The binder covers a patch of helices and loops on an XRE family transcriptional regulator, where hydrophobic side chains lie among lysine, glutamate and small polar residues.

Target sequence: MENVQLASRIRAFRKLKGLTQQELAAGTGISLAILGTIERGNRKVSEQELERIASVLNISVEEMQGK

The binder is an antibody Fv with a heavy chain (HC) and a light chain (LC).

Starting design: VH: EVQLVQSGAEVKKPGSSVKVSCKASGYTFNNYHISWVRQAPGQGLEWMGEILPTIGKTYYAQKFQGRVTITADESTSTAYMELSSLRSEDTAVYYCARFTLRSKVKSTYWGQGTLVTVSS VL: NFMLTQPHSVSESPGKTVTISCTRSSGSIRVLYVQWYQQRPGSAPTTVIYRNNERPSGVPDRFSGSIDSSSNSASLTISGLKTEDEADYYCQSYDIGTVSTVFGGGTKLTVL

Here is the predicted structure of the unmutated complex.
Amino acid sequence: MENVQLASRIRAFRKLKGLTQQELAAGTGISLAILGTIERGNRKVSEQELERIASVLNISVEEMQGK
Amino acid sequence: EVQLVQSGAEVKKPGSSVKVSCKASGYTFNNYHISWVRQAPGQGLEWMGEILPTIGKTYYAQKFQGRVTITADESTSTAYMELSSLRSEDTAVYYCARFTLRSKVKSTYWGQGTLVTVSS
Amino acid sequence: NFMLTQPHSVSESPGKTVTISCTRSSGSIRVLYVQWYQQRPGSAPTTVIYRNNERPSGVPDRFSGSIDSSSNSASLTISGLKTEDEADYYCQSYDIGTVSTVFGGGTKLTVL
């Protein structure tokens, strides 16, 4: 539940912000390959990864999680 | 402590451009968006745009699209806002600000403001 | 785009309570956090409320923020009004759809 829903929200927010996966990877320091697996829901997002993603998207971790 | 220190006041003629600087200290410059907000005399706050320095990604308010350019220099921890084709209506105080919604950051920080006066 | 609408001015006596509204024109007020800024004449704004209802260090607890989904609005409440609270107040939120920051029009608070 949380991994798939969070993955979908991350992709949706990235697209709304007009960022490619390459740009988000560059901004977060997360490799493109890992970011791809995160957005597909094939990898649990660590707290550090989520903070980095939220920072680049300029949105709170809580808002990204739908809380 | 976080500080945003802006360049000094400027007087400009219509049709010219102005570039205001915002030097940041007390945090990791690349990790936070820097926004630009202006305030005409007696008026409210008006968001102009922002930049994420890490990747150079910019976002501009529709009103200023085509006239504003926001840049950042990582080596000096400085953001810049350039507004072109100035008119008298662009007379305002221009602020930089670090807006963030990150849960561990408890405030927005503002620069001191830069008065730009456009007159013939 | 949405707008954030605030009353142009409010006034109240020292020691009393004032509430300043901030109504969002479209989309839910709950989607993204609302911030509140205080601006005294000749000064840069300072944050009095962030994330709907949280106070930065140094802001008195007589400042509080709230969200009301039924009216689609945020509110800043200042109790125990002091003359130093006389200032302009702005609400602010984000518009994800246009990737922009939106300010309310501002409210002049007069303490009589």
């Amino acid at each position: 539940m949380e991994n798939v829903q969070l993955a979908s929200r991350i992709r949706a927010f990235r697209k709304l912000k007009g960022l490619t996966q390459q740009e988000l990877a560059a901004g977060t320091g997360i490799s493109l390959a890992i970011l791809g697996t995160i957005e597909r829901g094939n990898r649990k997002v660590s707290e550090q990864e989520l903070e980095r993603i939220a920072s680049v998207l300029n949105i709170s971790v809580e808002e990204m999680q739908g809380k | 402590e976080v500080q945003l220190v802006q360049s000094g006041a400027e007087v400009k003629k219509p049709g010219s451009s102005v570039k205001v600087s915002c030097k940041a200290s007390g945090y990791t410059f690349n990790n936070y968006h820097i926004s630009w907000v202006r305030q005409a005399p007696g008026q409210g706050l008006e968001w102009m745009g922002e930049i994420l320095p890490t990747i150079g990604k910019t976002y501009y308010a529709q009103k200023f699209q085509g006239r504003v350019t926001i840049t950042a220099d990582e080596s000096t921890s400085t953001a810049y806002m350039e507004l072109s084709s100035l008119r008298s209506e662009d007379t305002a105080v221009y602020y930089c600000a670090r807006f963030t919604l990150r849960s561990k950051v408890k405030s927005t920080y503002w620069g001191q403001g830069t008065l730009v006066t456009v007159s013939s | 785009n949405f707008m954030l609408t605030q009353p142009h001015s409010v006034s109240e006596s020292p020691g009393k309570t004032v509430t300043i509204s901030c109504t969002r024109s479209s989309g839910s007020i709950r989607v993204l956090y609302v911030q509140w800024y205080q601006q005294r004449p000749g000064s840069a704004p300072t944050t009095v409320i962030y994330r709907n209802n949280e106070r930065p260090s140094g802001v008195p607890d007589r400042f509080s923020g709230s969200i009301d989904s039924s009216s689609n609005s945020a509110s800043l409440t200042i109790s125990g009004l002091k003359t130093e609270d006389e200032a302009d107040y702005y609400c602010q939120s984000y518009d994800i759809g246009t990737v922009s920051t939106v300010f309310g029009g501002g409210t002049k608070l007069t303490v009589l």

Numbering is sequential along each chain, and residues without an HC or LC label belong to the target. All structures and binding effects here are computed, so however believable, they remain unmeasured. Each trial is compared with the baseline, the best design up to that point.

Trial 1, LC L32I, is predicted to leave binding about the same. The leucine in CDR-L1 rests against E63, whereas isoleucine only grazes it. This contact between a hydrocarbon side chain and a glutamate seems to contribute little, and the starting design remains the baseline.

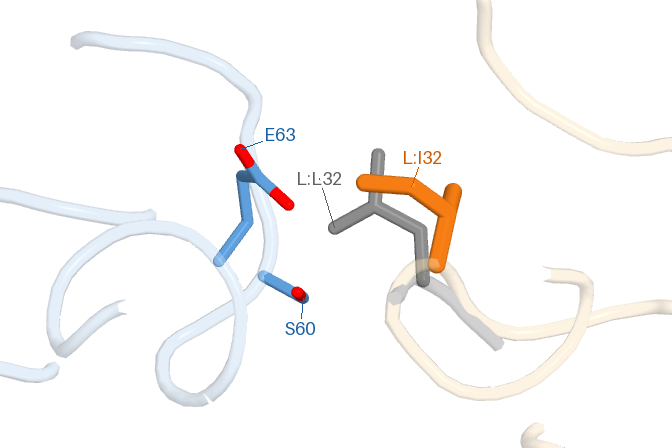
LC L32I near S60 and E63, with the old binder overlaid on the new pose, the old side chain in gray, the new one in orange and target residues in blue. The close-ups each come from a single predicted structure, whose polar contacts are dashed; only those that persist from model to model count as bonds in the text.

Trial 2, HC I55Y, is predicted to impair binding severely. The isoleucine in CDR-H2 sits against A26 on a target helix, and the tyrosine variant cannot be placed reliably. Alanine lets a partner come close to the helix backbone, which may leave too little room for a long, rigid ring.

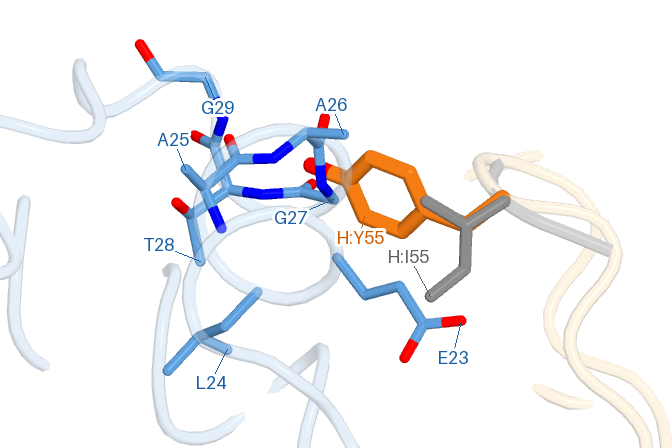
HC I55Y overlaid on the baseline pose, beside target residues E23 through G29.

In trial 3, HC Y59N brings a predicted loss. The tyrosine lies along K17 and hydrogen-bonds to its backbone, while the pose with asparagine is uncertain. Asparagine can also donate a hydrogen bond, but it is probably too short to reach the same partner or cover the lysine.

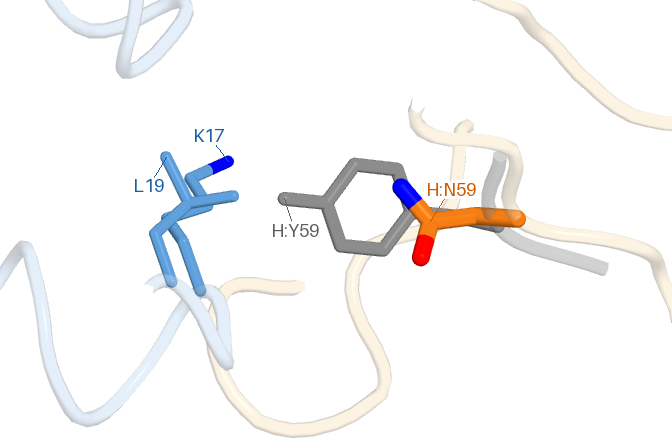
HC Y59N with target residues K17 and L19.

Trial 4, LC I96S, is computed to be unfavorable. The isoleucine in CDR-L3 meets F13 and L16, a hydrophobic pair on one helix. The serine variant has no dependable model, but a small polar side chain would be expected to cover this pair poorly.

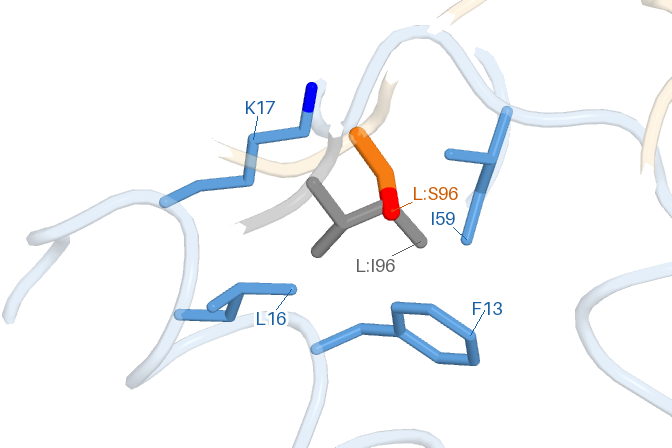
LC I96S with target residues F13, L16, K17 and I59.

The LC V99D variant of trial 5 is predicted to bind worse. Valine leans against K17, and the contacts of aspartate are unresolved. An acid beside a lysine can look attractive, yet much of lysine is hydrocarbon. If that is the part valine covers, a carboxylate would shed water without necessarily reaching the positive charge.

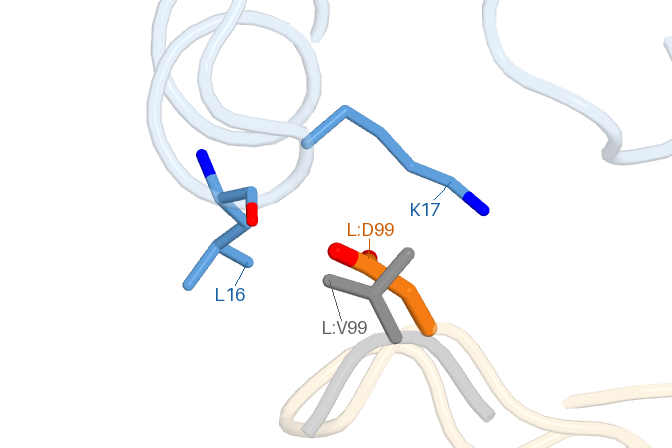
LC V99D beside target residues L16 and K17.

Trial 6, LC V31G, makes no appreciable difference to predicted binding. Valine and glycine both have only marginal contact with E63, so the side chain appears dispensable in this design. The baseline keeps its valine.

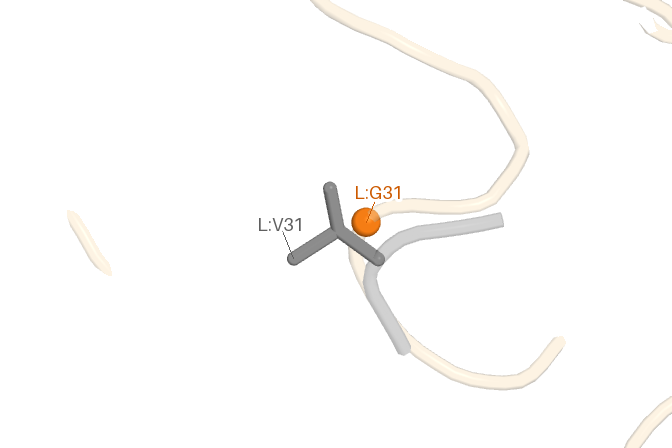
LC V31G, with no target residue near enough to be drawn.

Trial 7, LC I96D, is inferior by the score. It removes the isoleucine that covers F13 and L16, and no trustworthy pose emerges. Since serine and aspartate both give predicted losses, the shared cause is likely missing hydrophobic contact, which charge alone would not explain.

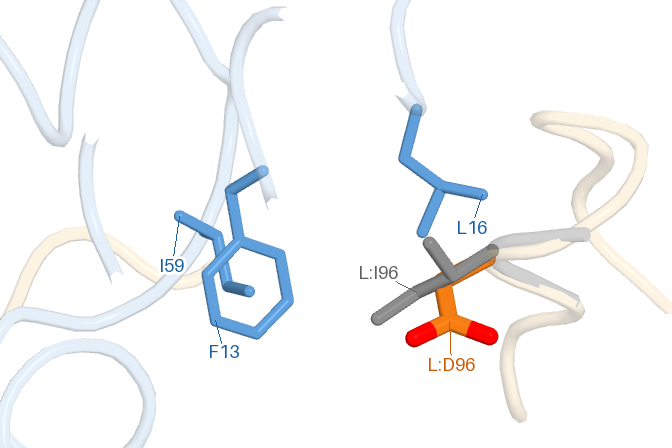
LC I96D with target residues F13, L16 and I59.

In trial 8, HC Y59R gives a large predicted loss. The tyrosine's packing and backbone hydrogen bond at K17 give way to an uncertain arrangement. Like asparagine, arginine lacks the aromatic ring, and it also brings positive charge near a lysine, which may account for the greater penalty.

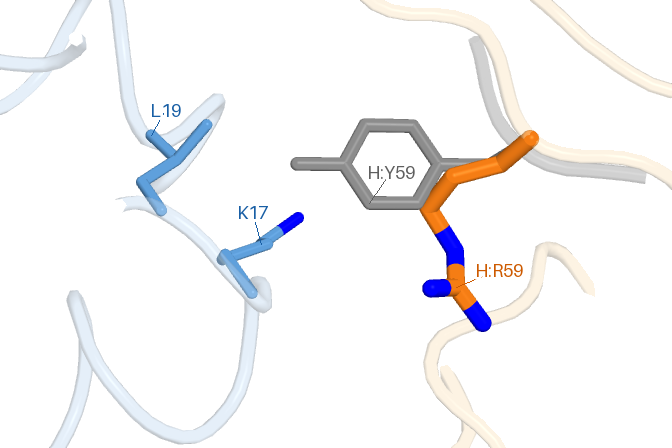
HC Y59R overlaid on the baseline pose, near K17 and L19.

Trial 9, LC T101W, is predicted to improve binding. The threonine in CDR-L3 has no consistent contact with the target, whereas tryptophan reaches the loop residue N58. Meanwhile HC H33 loses contact with N58, HC L101 with S60, and LC L32 with E63. The broad indole plausibly fills enough space to outweigh those changes. LC T101W joins the baseline.

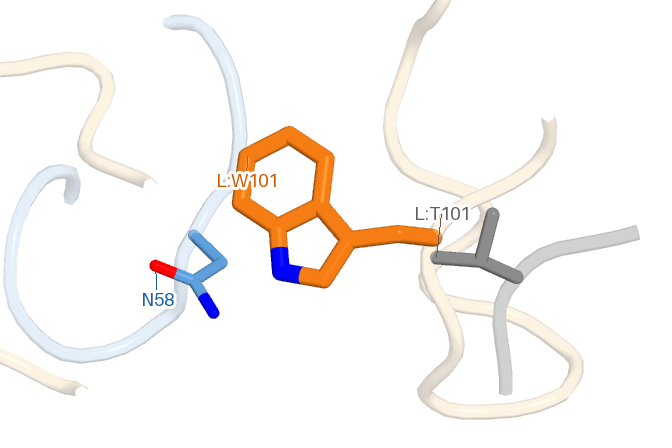
LC T101W beside target residue N58.

Trial 10, HC H33Q, is computed to be strongly unfavorable. In the current baseline this CDR-H1 histidine presses against V56, and with glutamine the binding geometry is in doubt. A flexible amide can mimic some of histidine's hydrogen bonding, but perhaps not the flat face it offers to valine.

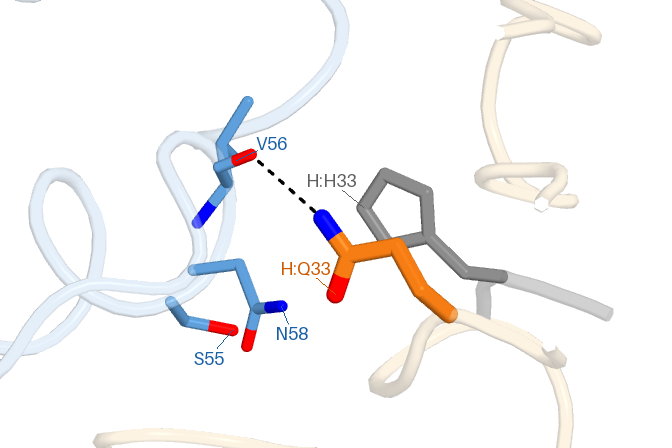
HC H33Q with target residues S55, V56 and N58.

With LC V99Q, the design in trial 11 is predicted to bind much worse. Valine still contacts K17 in the baseline, while glutamine has no reliable placement. A neutral polar residue thus fares poorly here, as an acidic one does, suggesting a preference for a compact nonpolar side chain.

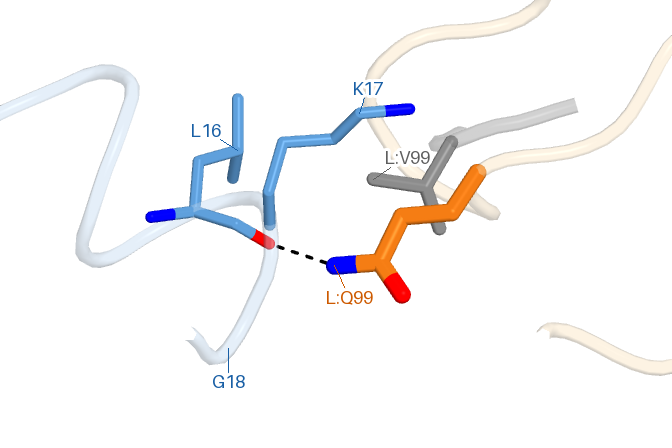
LC V99Q with target residues L16, K17 and G18.

Trial 12, HC T54I, yields a predicted gain. Threonine only brushes A26, and isoleucine is similarly peripheral to A26 and G27. Elsewhere, HC H33 regains N58 and LC R51 forms a salt bridge with E62. In exchange, HC E50 loses its hydrogen bond to N58, HC I55 its contact with E23, and LC Y94 its contact with N58. These mixed changes do not clearly explain the result. HC T54I is carried forward alongside LC T101W.

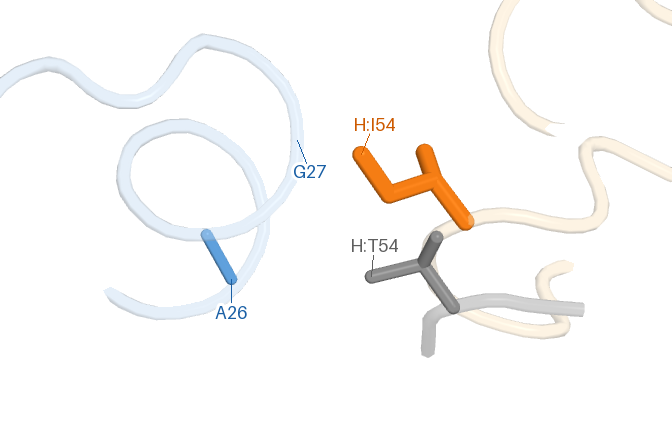
HC T54I near target residues A26 and G27.

Trial 13, HC I55F, is far inferior by the score. Isoleucine lies against A26, and the phenylalanine variant settles into no convincing pose. Tyrosine gives a large predicted loss here too, so the likely problem is the size or shape of the ring, with or without a hydroxyl.

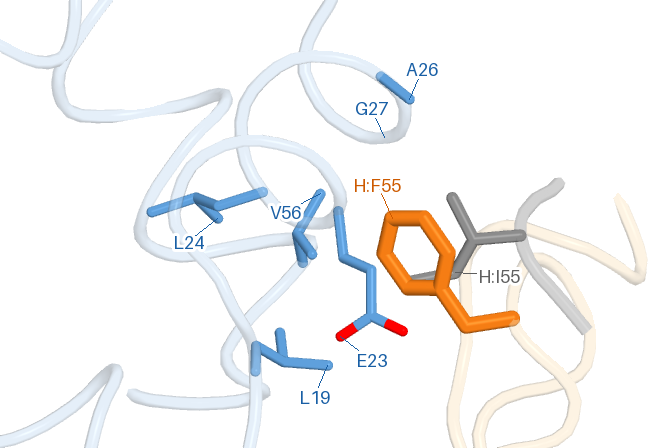
HC I55F among target residues including L19, E23, A26 and V56.

Trial 14, HC E50Y, is predicted to impair binding greatly. The glutamate only skims K17 and N58 in this baseline, and the tyrosine's position is uncertain, so the contacts say little about the size of the loss. A ring may crowd the interface, or the acid may provide useful polar and charge complementarity.

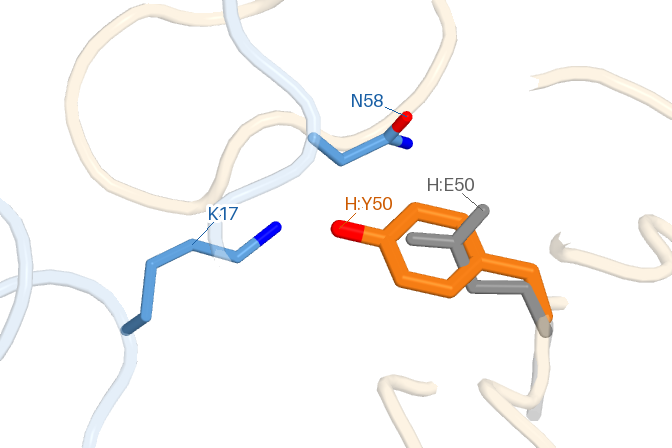
HC E50Y overlaid on the baseline pose, near K17 and N58.

Trial 15, LC L32E, is computed to be favorable. The leucine by now has no stable target contact. Glutamate hydrogen-bonds to both the backbone and side chain of S60 and lies against S60 and E63. In addition, HC H33 recovers V56, HC L101 recovers S60, and HC E50 again hydrogen-bonds to N58. The new acid sits close to the like charge of E63, but hydrogen bonds that neither a leucine nor an isoleucine side chain can make appear to outweigh the repulsion. The mutation is kept.

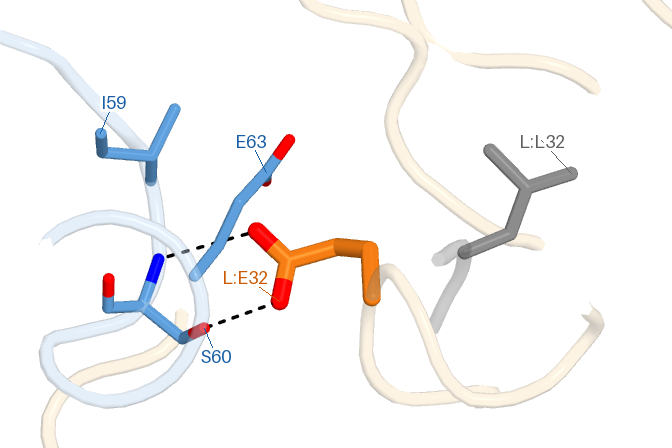
LC L32E with target residues I59, S60 and E63.

The best design of the series is LC T101W + HC T54I + LC L32E. It is predicted to bind far better than the start, and its interface is modelled with confidence.

Final design: VH: EVQLVQSGAEVKKPGSSVKVSCKASGYTFNNYHISWVRQAPGQGLEWMGEILPIIGKTYYAQKFQGRVTITADESTSTAYMELSSLRSEDTAVYYCARFTLRSKVKSTYWGQGTLVTVSS VL: NFMLTQPHSVSESPGKTVTISCTRSSGSIRVEYVQWYQQRPGSAPTTVIYRNNERPSGVPDRFSGSIDSSSNSASLTISGLKTEDEADYYCQSYDIGTVSWVFGGGTKLTVL

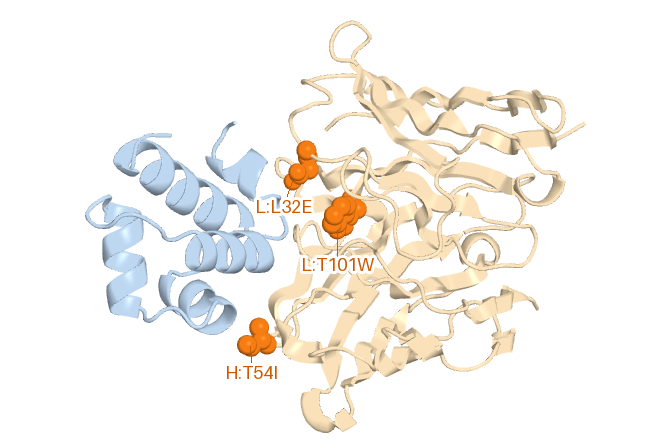
The whole final complex, with the target in pale blue, the binder in pale orange and the side chains of LC T101W + HC T54I + LC L32E as orange spheres.

Against this target, the predictions favor fitted nonpolar contacts on the helices. LC I96 covers F13 and L16, compact LC V99 meets K17, and HC Y59 gives that lysine both a ring and a hydrogen bond to its backbone. HC I55 supplies an aliphatic side chain at A26, while HC H33 and HC L52 cover V56. Isoleucine is preferred to threonine at HC 54, for reasons that remain unclear.

From N58 to E63, the predictions favor a largely polar network: HC E50 bonds to N58, LC E32 to S60, and LC Y33 and LC R51, neither of them varied here, to E62. They also favor tryptophan at LC 101, although its initial contact with N58 is not among the final design's main contacts.

The substitutions to avoid, by these predictions, are polar or acidic residues at LC 96 and LC 99, aromatic rings at HC 55, tyrosine at HC 50, glutamine at HC 33, and asparagine or arginine at HC 59. Nearby charge alone is a poor guide, since an acid beside K17 is a predicted loss, while an acid beside E63, with S60 to bond to, is a predicted gain.